# Reshaping a nanobody against a Streptomyces monooxygenase

On an antibiotic biosynthesis monooxygenase from Streptomyces, a helical stretch rich in alanine, threonine and aromatic residues lies beside several beta strands. This is the surface our nanobody covers. All structures and binding outcomes here are computed, not measured.

Target sequence: MYALHALVRIAPESRAAFVEAASACVARTRDEPGCLDYSCTEDISEPGLFHFVEFWQDVDAFNSHTASPHYTAFTAALADETRIRRAGRGGATFIEGRVLSAEDRAELGLGGKPAAKS

Starting nanobody: QVQLVESGGGLVQAGGSLRLSCTASGRTSSLLNMAWFRQAPGKEREFLATVNWNTGTTYYMDSVKGRFTISRDKGKNTVYLQMDSLKPEDTAVYYCTAASRDNRFLAYWGQGTQVTVSS

The two are predicted to dock like this:
């Protein structure tokens, strides 16, 4: 499983256009083979800060997503510098994660077998 | 961080061809996709084509489909735009862009290269 968390800050003037573009991308992305979960949520404590939370079956599923027409259309809409510049800057922070293996759990002391393998 | 440098722009007659190049440097192991945009004077930027860095899968806007070909060479960290059957309306500044795991939404941009197509 390939997990991502990304942040995008959207200025108030661009919020409606962003929500429209992001909604179209989310709807198409949820239909992709290998998409386990895909959401875009606005931070309740910071209006205009959006969280993308994504779970992909594997890296190949994620690579197929980044080559898709709906991802391309959405990233092109975000790359419209005029809209972003007027409303402030969007940014993204990636956190790559994975589901913990038995080895990972053993290394972290979260249960399972003693360090009999590694 | 990724830095992008375009080259290959210039003056060409209508019906001619040009090949643009864009070389990426820096943290290139994190590249996801690269793309080409253009901006004509007084117009909004226009998305043209993209290539997935890892799979080589391509996507084209209808305005350039069949005339332009995007490709990449992972060994040289370079994306290309082959432009054939050029028209005066293709006159614009052409920009290379990239997304990476650090900035997945095409946050890296080159300086642009001018393409001028005379009739």
């Amino acid at each position: 499983m390939y997990a991502l968390h990304a942040l995008v800050r959207i200025a108030p003037e661009s919020r409606a256009a962003f929500v429209e573009a992001a909604s179209a991308c989310v709807a198409r992305t949820r239909d992709e083979p290998g998409c386990l979960d895909y959401s875009c949520t606005e931070d309740i404590s910071e209006p205009g800060l959006f969280h993308f939370v994504e779970f992909w079956q594997d890296v190949d599923a994620f690579n197929s997503h980044t080559a898709s027409p709906h991802y391309t259309a959405f990233t092109a809409a975000l790359a419209d510098e005029t809209r972003i510049r007027r409303a402030g800057r969007g940014g993204a922070t990636f956190i790559e994660g994975r589901v913990l293996s038995a080895e990972d759990r053993a290394e972290l002391g979260l249960g399972g077998k003693p360090a009999a393998k590694s | 961080q990724v830095q992008l440098v375009e080259s290959g722009g210039g003056l060409v007659q209508a019906g001619g061809s040009l090949r643009l190049s864009c070389t990426a440097s820096g943290r290139t192991s994190s590249l996801l996709n690269m793309a080409w945009f253009r901006q004509a004077p007084g117009k909004e930027r226009e998305f043209l084509a993209t290539v997935n860095w890892n799979t080589g899968t391509t996507y084209y806007m209808d305005s350039v489909k069949g005339r332009f070909t995007i490709s990449r060479d992972k060994g040289k960290n370079t994306v290309y735009l082959q432009m054939d059957s050029l028209k005066p309306e293709d006159t614009a500044v052409y920009y290379c862009t990239a997304a990476s795991r650090d900035n997945r939404f095409l946050a890296y941009w080159g300086q642009g290269t001018q393409v001028t197509v005379s009739s």

Numbering runs sequentially along each chain, not by an antibody scheme. Each design modifies the parent sequence, meaning the best nanobody so far.

## Asp102 to Val, Phe105 to Leu

In the binder's third loop, CDR3, Asp102 grazes target Ala92 and Phe94, while Phe105 nestles among target Ala6, Val8, Phe52, Phe74 and Leu78. True or false: valine and leucine here would cost binding?

True, predicted binding falls sharply. No reliable pose emerges. Leucine may underfill the hydrophobic pocket, though valine could share the blame.

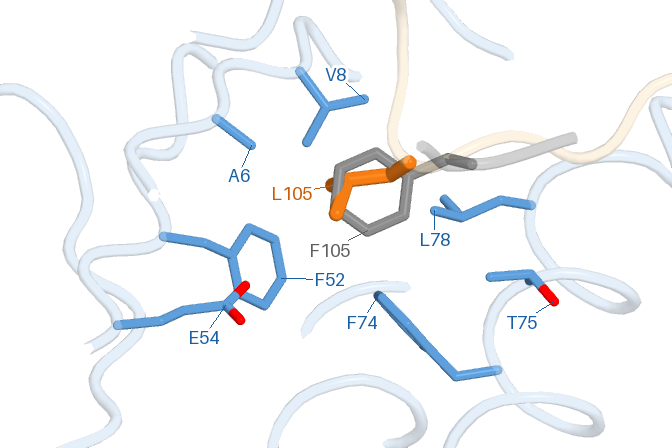
Phe105 to Leu, with the old side chain gray, the new one orange, and target residues including Val8, Phe52 and Phe74 blue. The close-ups each come from a single predicted structure, whose polar contacts are dashed; a bond that most other predictions lack is treated as absent in the text.

## Ala99 to His, Leu106 to Trp, Ala107 to Phe

In CDR3, Ala99 brushes target Tyr71, Leu106 skims target Thr75 and Ala79, and Ala107 has no consistent partner. Are histidine, tryptophan and phenylalanine an improvement or a regression?

A large predicted improvement, and this becomes the parent sequence. His99 meets target Tyr71 and Thr75, Trp106 lies against target Gly88 and Arg89, and Phe107 covers target Thr75, Leu78 and Ala79. Binder Asp102 and Asn103 gain hydrogen bonds to the target backbone, while Arg101 loses its salt bridge to target Glu96. The rings probably fill space that smaller side chains left empty, but the credit is collective.

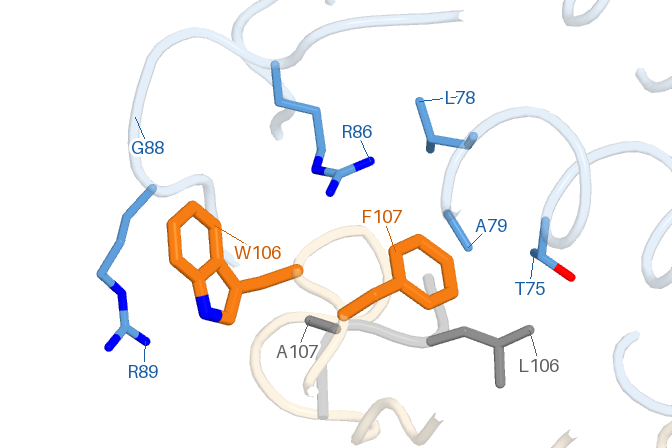
Ala107 to Phe and Leu106 to Trp, near target Thr75, Leu78, Ala79 and Arg89.

## Thr55 to Asp, Tyr59 to Arg, Asp102 to Gly

In CDR2, Thr55 touches target Asn63, and Tyr59 rests on target Pro69 and Thr72. Binder Asp102 pairs backbones with target Ala92. Would aspartate, arginine and glycine, respectively, raise or lower binding?

Lower it greatly, the prediction says. Without a dependable pose the cause is unclear, though a lost ring or a floppier CDR3 could contribute.

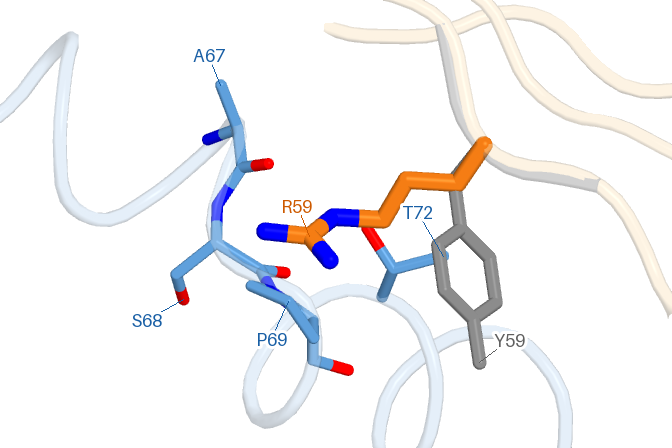
Tyr59 to Arg, laid onto the earlier pose beside target Pro69 and Thr72.

## Leu32 to Met, His99 to Asp, Asn103 to Phe

Leu32 in CDR1 grazes target Phe62, Thr66 and Tyr71. His99 contacts target Tyr71 and Thr75, and Asn103 hydrogen-bonds to the backbone of target Gly90 and Gly91. If we install methionine, aspartate and phenylalanine, do we lose affinity?

Yes, predicted affinity falls steeply, and the binder shifts. Met32 settles against target Phe62 and Thr66, but Asp99 hardly reaches target Tyr71 and Phe103 finds no stable partner. A phenyl ring cannot replace asparagine's hydrogen bonds, which may explain part of the loss.

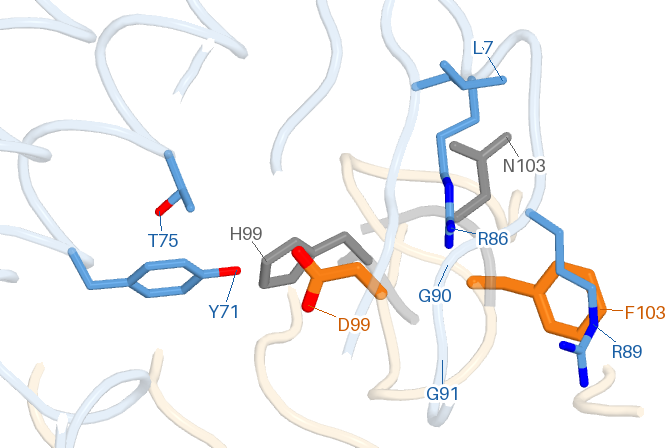
Asn103 to Phe and His99 to Asp, with target Tyr71, Thr75, Gly90 and Gly91.

## Asn103 to Tyr, Phe107 to Met

Binder Asn103 holds the backbone of target Gly90 and Gly91, while Phe107 covers target Thr75, Leu78 and Ala79. Would the nanobody bind better or worse with tyrosine and methionine?

Much worse, according to the model, which cannot place it convincingly. Tyrosine may crowd the glycines, and flexible methionine may cover the helix less well.

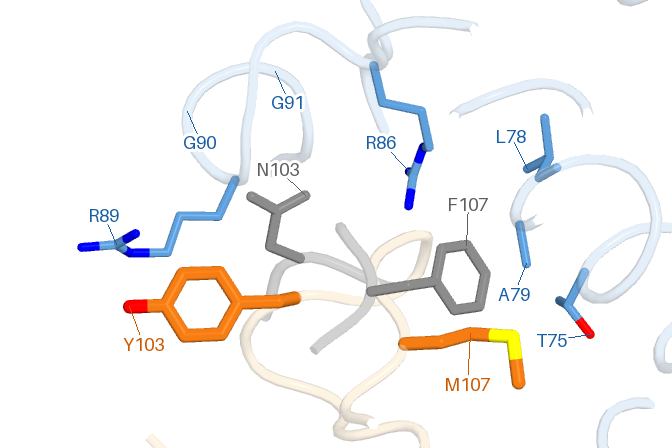
Asn103 to Tyr and Phe107 to Met, near target Leu78, Ala79, Gly90 and Gly91.

## Arg104 to Leu

Arg104 in CDR3 forms a salt bridge with target Glu54. Does a leucine version improve on the parent sequence?

Yes, predicted binding improves, and leucine is carried forward. It contacts target Ala92 and Phe94, although His99 lets go of target Thr75 and Asn103 loses its hydrogen bond to target Gly91. In these largely nonpolar surroundings, the salt bridge may not repay the cost of stripping water from arginine.

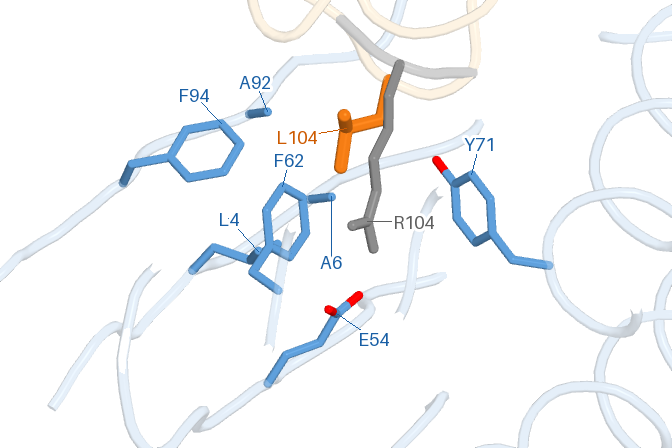
Arg104 to Leu, among target Glu54, Ala92 and Phe94.

## Asn52 to Trp, Thr57 to Phe, Phe105 to Trp

In CDR2, Asn52 hydrogen-bonds to target Thr66, and both it and Thr57 touch target Ala67. Binder Phe105 occupies its hydrophobic pocket, its backbone bonded to target Arg86. True or false: enlarging all three would sacrifice binding?

True, the computed loss is large, and the pose becomes uncertain. Tryptophan may overfill the pocket, or the CDR2 rings may crowd the helix.

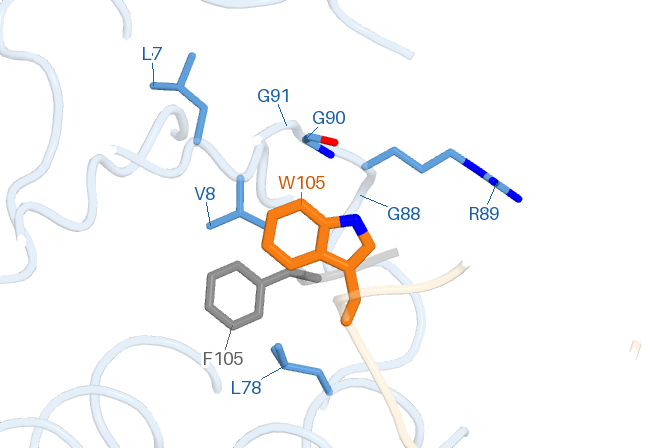
Phe105 to Trp, near target Val8, Leu78 and Gly88 through Gly91.

## Leu104 to Ile

Binder Leu104 sits against target Ala92 and Phe94. Is its isomer, isoleucine, a step forward or back?

Neither: predicted binding is on par, and the parent sequence keeps leucine. Ile104 touches target Ala6 and Phe94, suggesting that this spot accepts either hydrophobic shape.

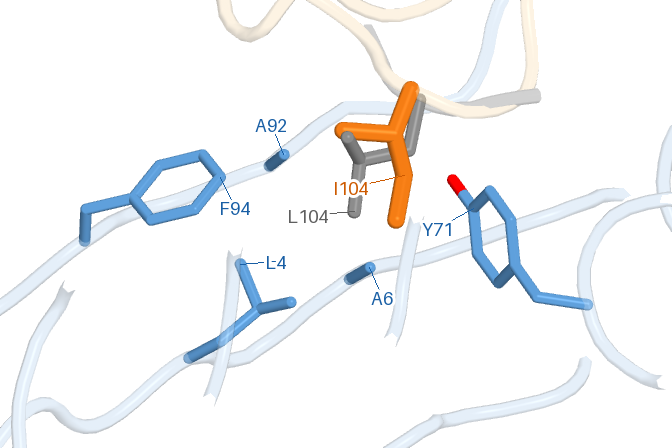
Leu104 to Ile, beside target Ala6, Ala92 and Phe94.

## Thr55 to Ala, Asp102 to Gly, Leu104 to Ile

Binder Thr55 now only brushes target Asn63 and Ala67, Asp102 skims target Gly91 and Ala92, and Leu104 contacts target Ala92 and Phe94. Should alanine, glycine and isoleucine raise or lower binding?

They are expected to lower it substantially, with no trustworthy pose. Isoleucine alone is tolerated, so suspicion falls on the other substitutions. Even lightly contacting residues may help hold a loop in shape.

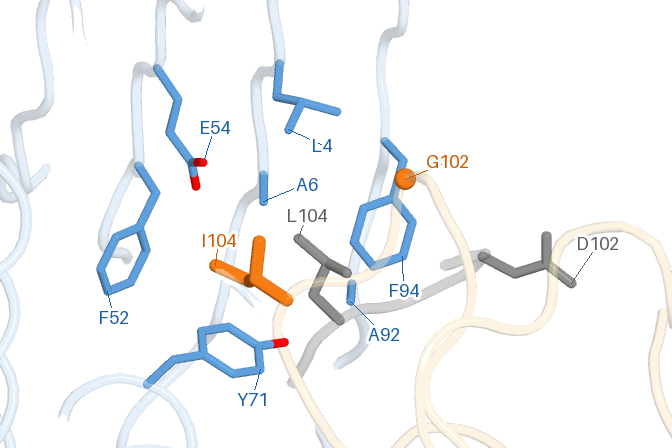
Leu104 to Ile and Asp102 to Gly, with target Ala6, Ala92 and Phe94.

## His99 to Ala

Binder His99 leans on target Tyr71. If we restore the original alanine, do we lose affinity?

Yes, modelled affinity drops heavily, and no clear pose remains. This lone substitution shows that histidine matters in this parent sequence, probably because a methyl group cannot supply the same contact with tyrosine.

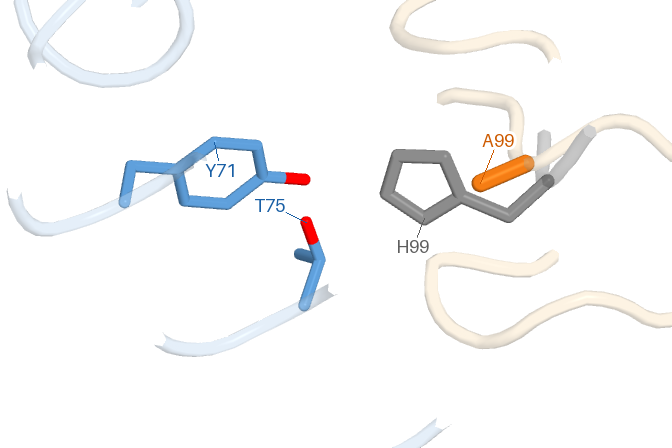
His99 to Ala, beside target Tyr71 and Thr75.

## His99 to Pro

The same histidine faces target Tyr71 from the base of CDR3. Would proline bind better or worse?

Far worse in the prediction, which yields no settled arrangement. Proline lacks histidine's reach and aromatic face, and may also distort the loop.

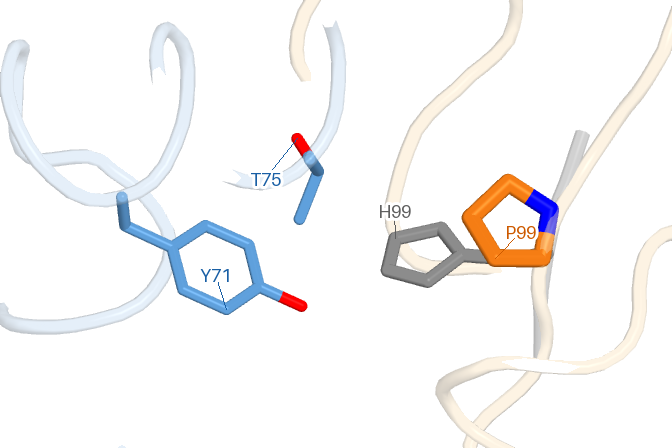
His99 to Pro, beside target Tyr71 and Thr75.

## Asn54 to Pro, Asn103 to Asp

Asn54 in CDR2 grazes target Asn63, while Asn103 touches target Gly90 and hydrogen-bonds to its backbone. Does the version with proline and aspartate have improved binding?

Yes, computed binding improves, and both join the parent sequence. Pro54 and neighboring Thr55 rest against target Asn63, and Asp103 bonds to the backbone of target Gly90 and Gly91, though Phe105 loses touch with target Ala6. Proline may steady CDR2, and a carboxylate suits backbone NH groups, but neither substitution is tested alone.

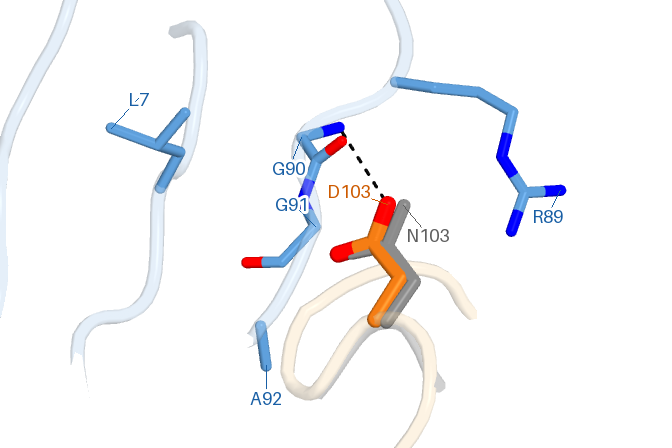
Asn103 to Asp, alongside target Arg89, Gly90 and Gly91.

## Phe107 to Gly

Binder Phe107 spans target Thr75, Leu78 and Ala79. True or false: removing its side chain would cost binding?

True, much of the predicted binding goes. Gly107 merely brushes target Arg89, and Asp102 loses its backbone bond to target Ala92. New contacts from binder Leu32 and Leu104 apparently cannot compensate for the missing ring.

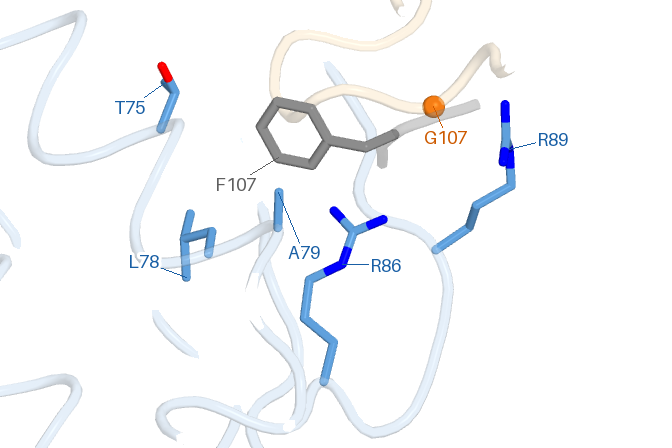
Phe107 to Gly, near target Thr75, Leu78, Ala79 and Arg89.

## Phe107 to Ser

Against that same helical patch, is small, polar serine an improvement or a regression from Phe107?

A large predicted regression. Ser107 only grazes target Arg86. Binder Trp106 takes up contact with target Thr75 and Ala79, but framework Phe37 and Arg45 lose target Ala76 and Asp80. As with glycine, the likely problem is too little nonpolar bulk.

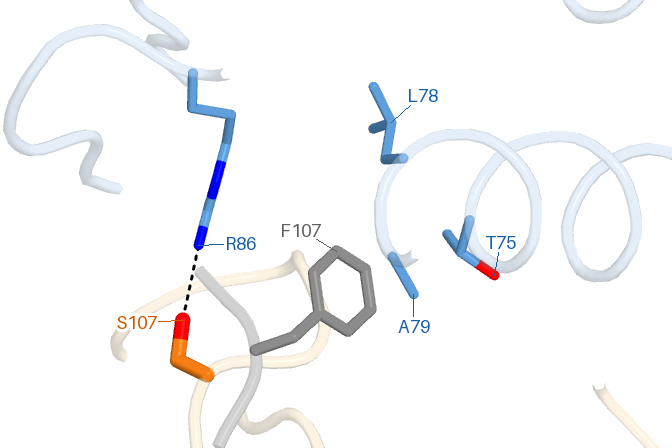
Phe107 to Ser, near target Thr75, Leu78, Ala79 and Arg86.

## His99 to Pro, Phe107 to Gly

Binder His99 meets target Tyr71, and Phe107 covers target Thr75, Leu78 and Ala79. Would proline and glycine together raise or lower binding?

Lower it, by a wide predicted margin. Neither keeps a steady contact, and the nanobody shifts, with Asp103 forming a salt bridge to target Arg86. Removing both rings seems to release CDR3 from the helix.

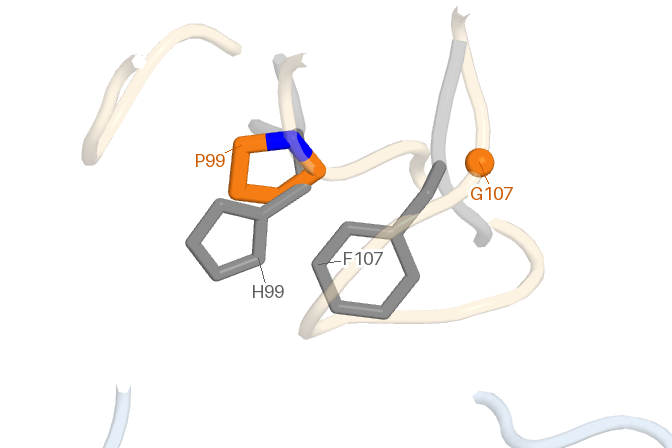
Phe107 to Gly and His99 to Pro, with the old binder laid onto the new pose and no target residue close enough to draw.

## Thr55 to Val, Arg101 to Tyr, Leu104 to Ser

Binder Thr55 touches target Asn63. Arg101 in CDR3 hydrogen-bonds to that asparagine and contacts target Phe94, while Leu104 now meets target Ala6. Do we lose affinity with valine, tyrosine and serine?

Yes, computed affinity falls markedly. In a shifted pose, Val55 retains its contact and Tyr101 reaches target Leu4, Ala6, Phe62 and Ala92. However, Ser104 has no lasting partner, and Asp103 loses its bonds to the target glycines. These losses plausibly outweigh the new packing.

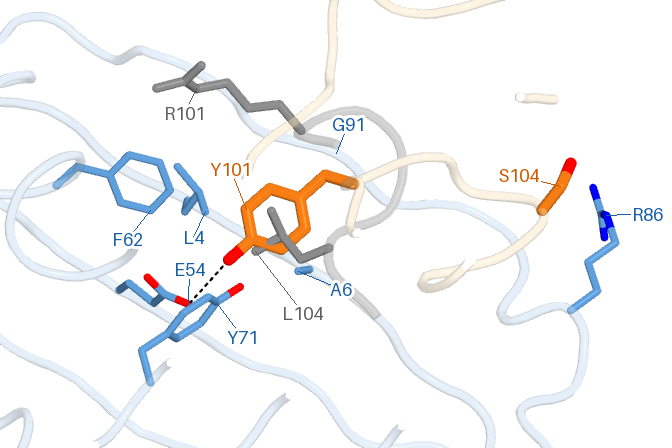
Arg101 to Tyr and Leu104 to Ser, among target Leu4, Ala6 and Phe62.

## His99 to Leu, Arg101 to Tyr

Binder His99 contacts target Tyr71, and Arg101 links target Asn63 and Phe94. Would binding be better or worse with leucine and tyrosine?

Much worse, the model suggests. Leu99 touches target Thr75 instead of Tyr71, Tyr101 only skims target Ala92 and Phe94, and Asp103 loses its bond to target Gly91. Hydrophobic bulk seems a poor replacement for the original interactions.

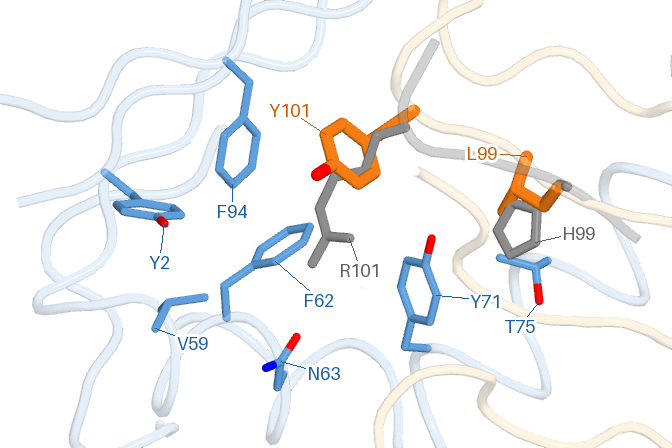
Arg101 to Tyr and His99 to Leu, with target Asn63, Tyr71, Thr75 and Phe94.

## Asp102 to Tyr, Leu104 to Thr, Tyr108 to Pro

In CDR3, Asp102 pairs backbones with target Ala92, Leu104 touches target Ala6, and Tyr108 hydrogen-bonds to target Arg89. Do tyrosine, threonine and proline improve on the parent sequence?

No, predicted binding declines severely, leaving no credible pose to explain why. Proline cannot reproduce tyrosine's side-chain bonding, and threonine may be too small or polar for its spot.

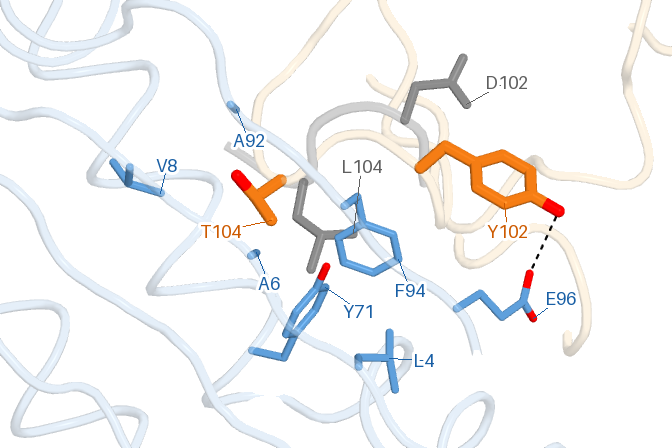
Leu104 to Thr and Asp102 to Tyr, near target Ala6, Ala92 and Phe94.

## What this target wants

The best design combines Asn54 to Pro, Ala99 to His, Asn103 to Asp, Arg104 to Leu, Leu106 to Trp and Ala107 to Phe. It is predicted to bind far better than the starting nanobody, with a confidently modelled interface.

Final sequence: QVQLVESGGGLVQAGGSLRLSCTASGRTSSLLNMAWFRQAPGKEREFLATVNWPTGTTYYMDSVKGRFTISRDKGKNTVYLQMDSLKPEDTAVYYCTAHSRDDLFWFYWGQGTQVTVSS

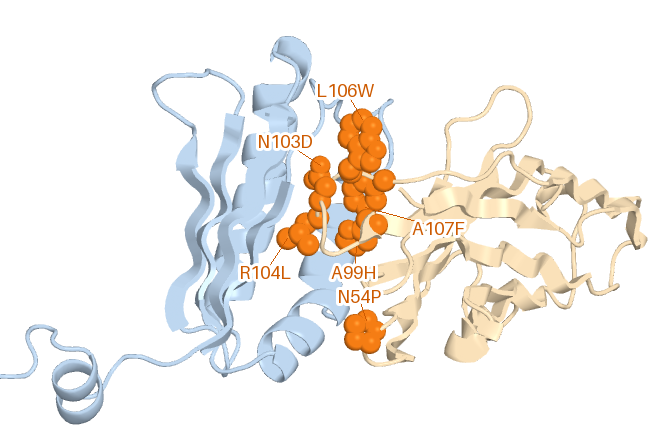
The final complex, with the target pale blue, the binder pale orange and the substituted side chains as orange spheres.

The predictions favor an interface led by CDR3. Single substitutions give the clearest support: His99 against target Tyr71, a large nonpolar ring at binder position 107 over target Thr75, Leu78 and Ala79, and leucine or isoleucine at binder position 104 facing the strands.

Combined substitutions suggest keeping Phe105 in its hydrophobic pocket, Trp106 against target Gly88 and Arg89, and a compact hydrogen-bond acceptor such as Asp103 beside target Gly90 and Gly91. Binder Arg101 and Asp102 also look worth preserving, as does the CDR2 surface, where Asn52, Pro54 and Tyr59 meet the helical stretch.

The predictions disfavor shrinking binder positions 99 and 107. Less certainly, they argue against aromatics at 103, glycine at 102 and small polar residues at 104. Here, snug nonpolar packing and bonds to the target backbone appear more valuable than preserving salt bridges.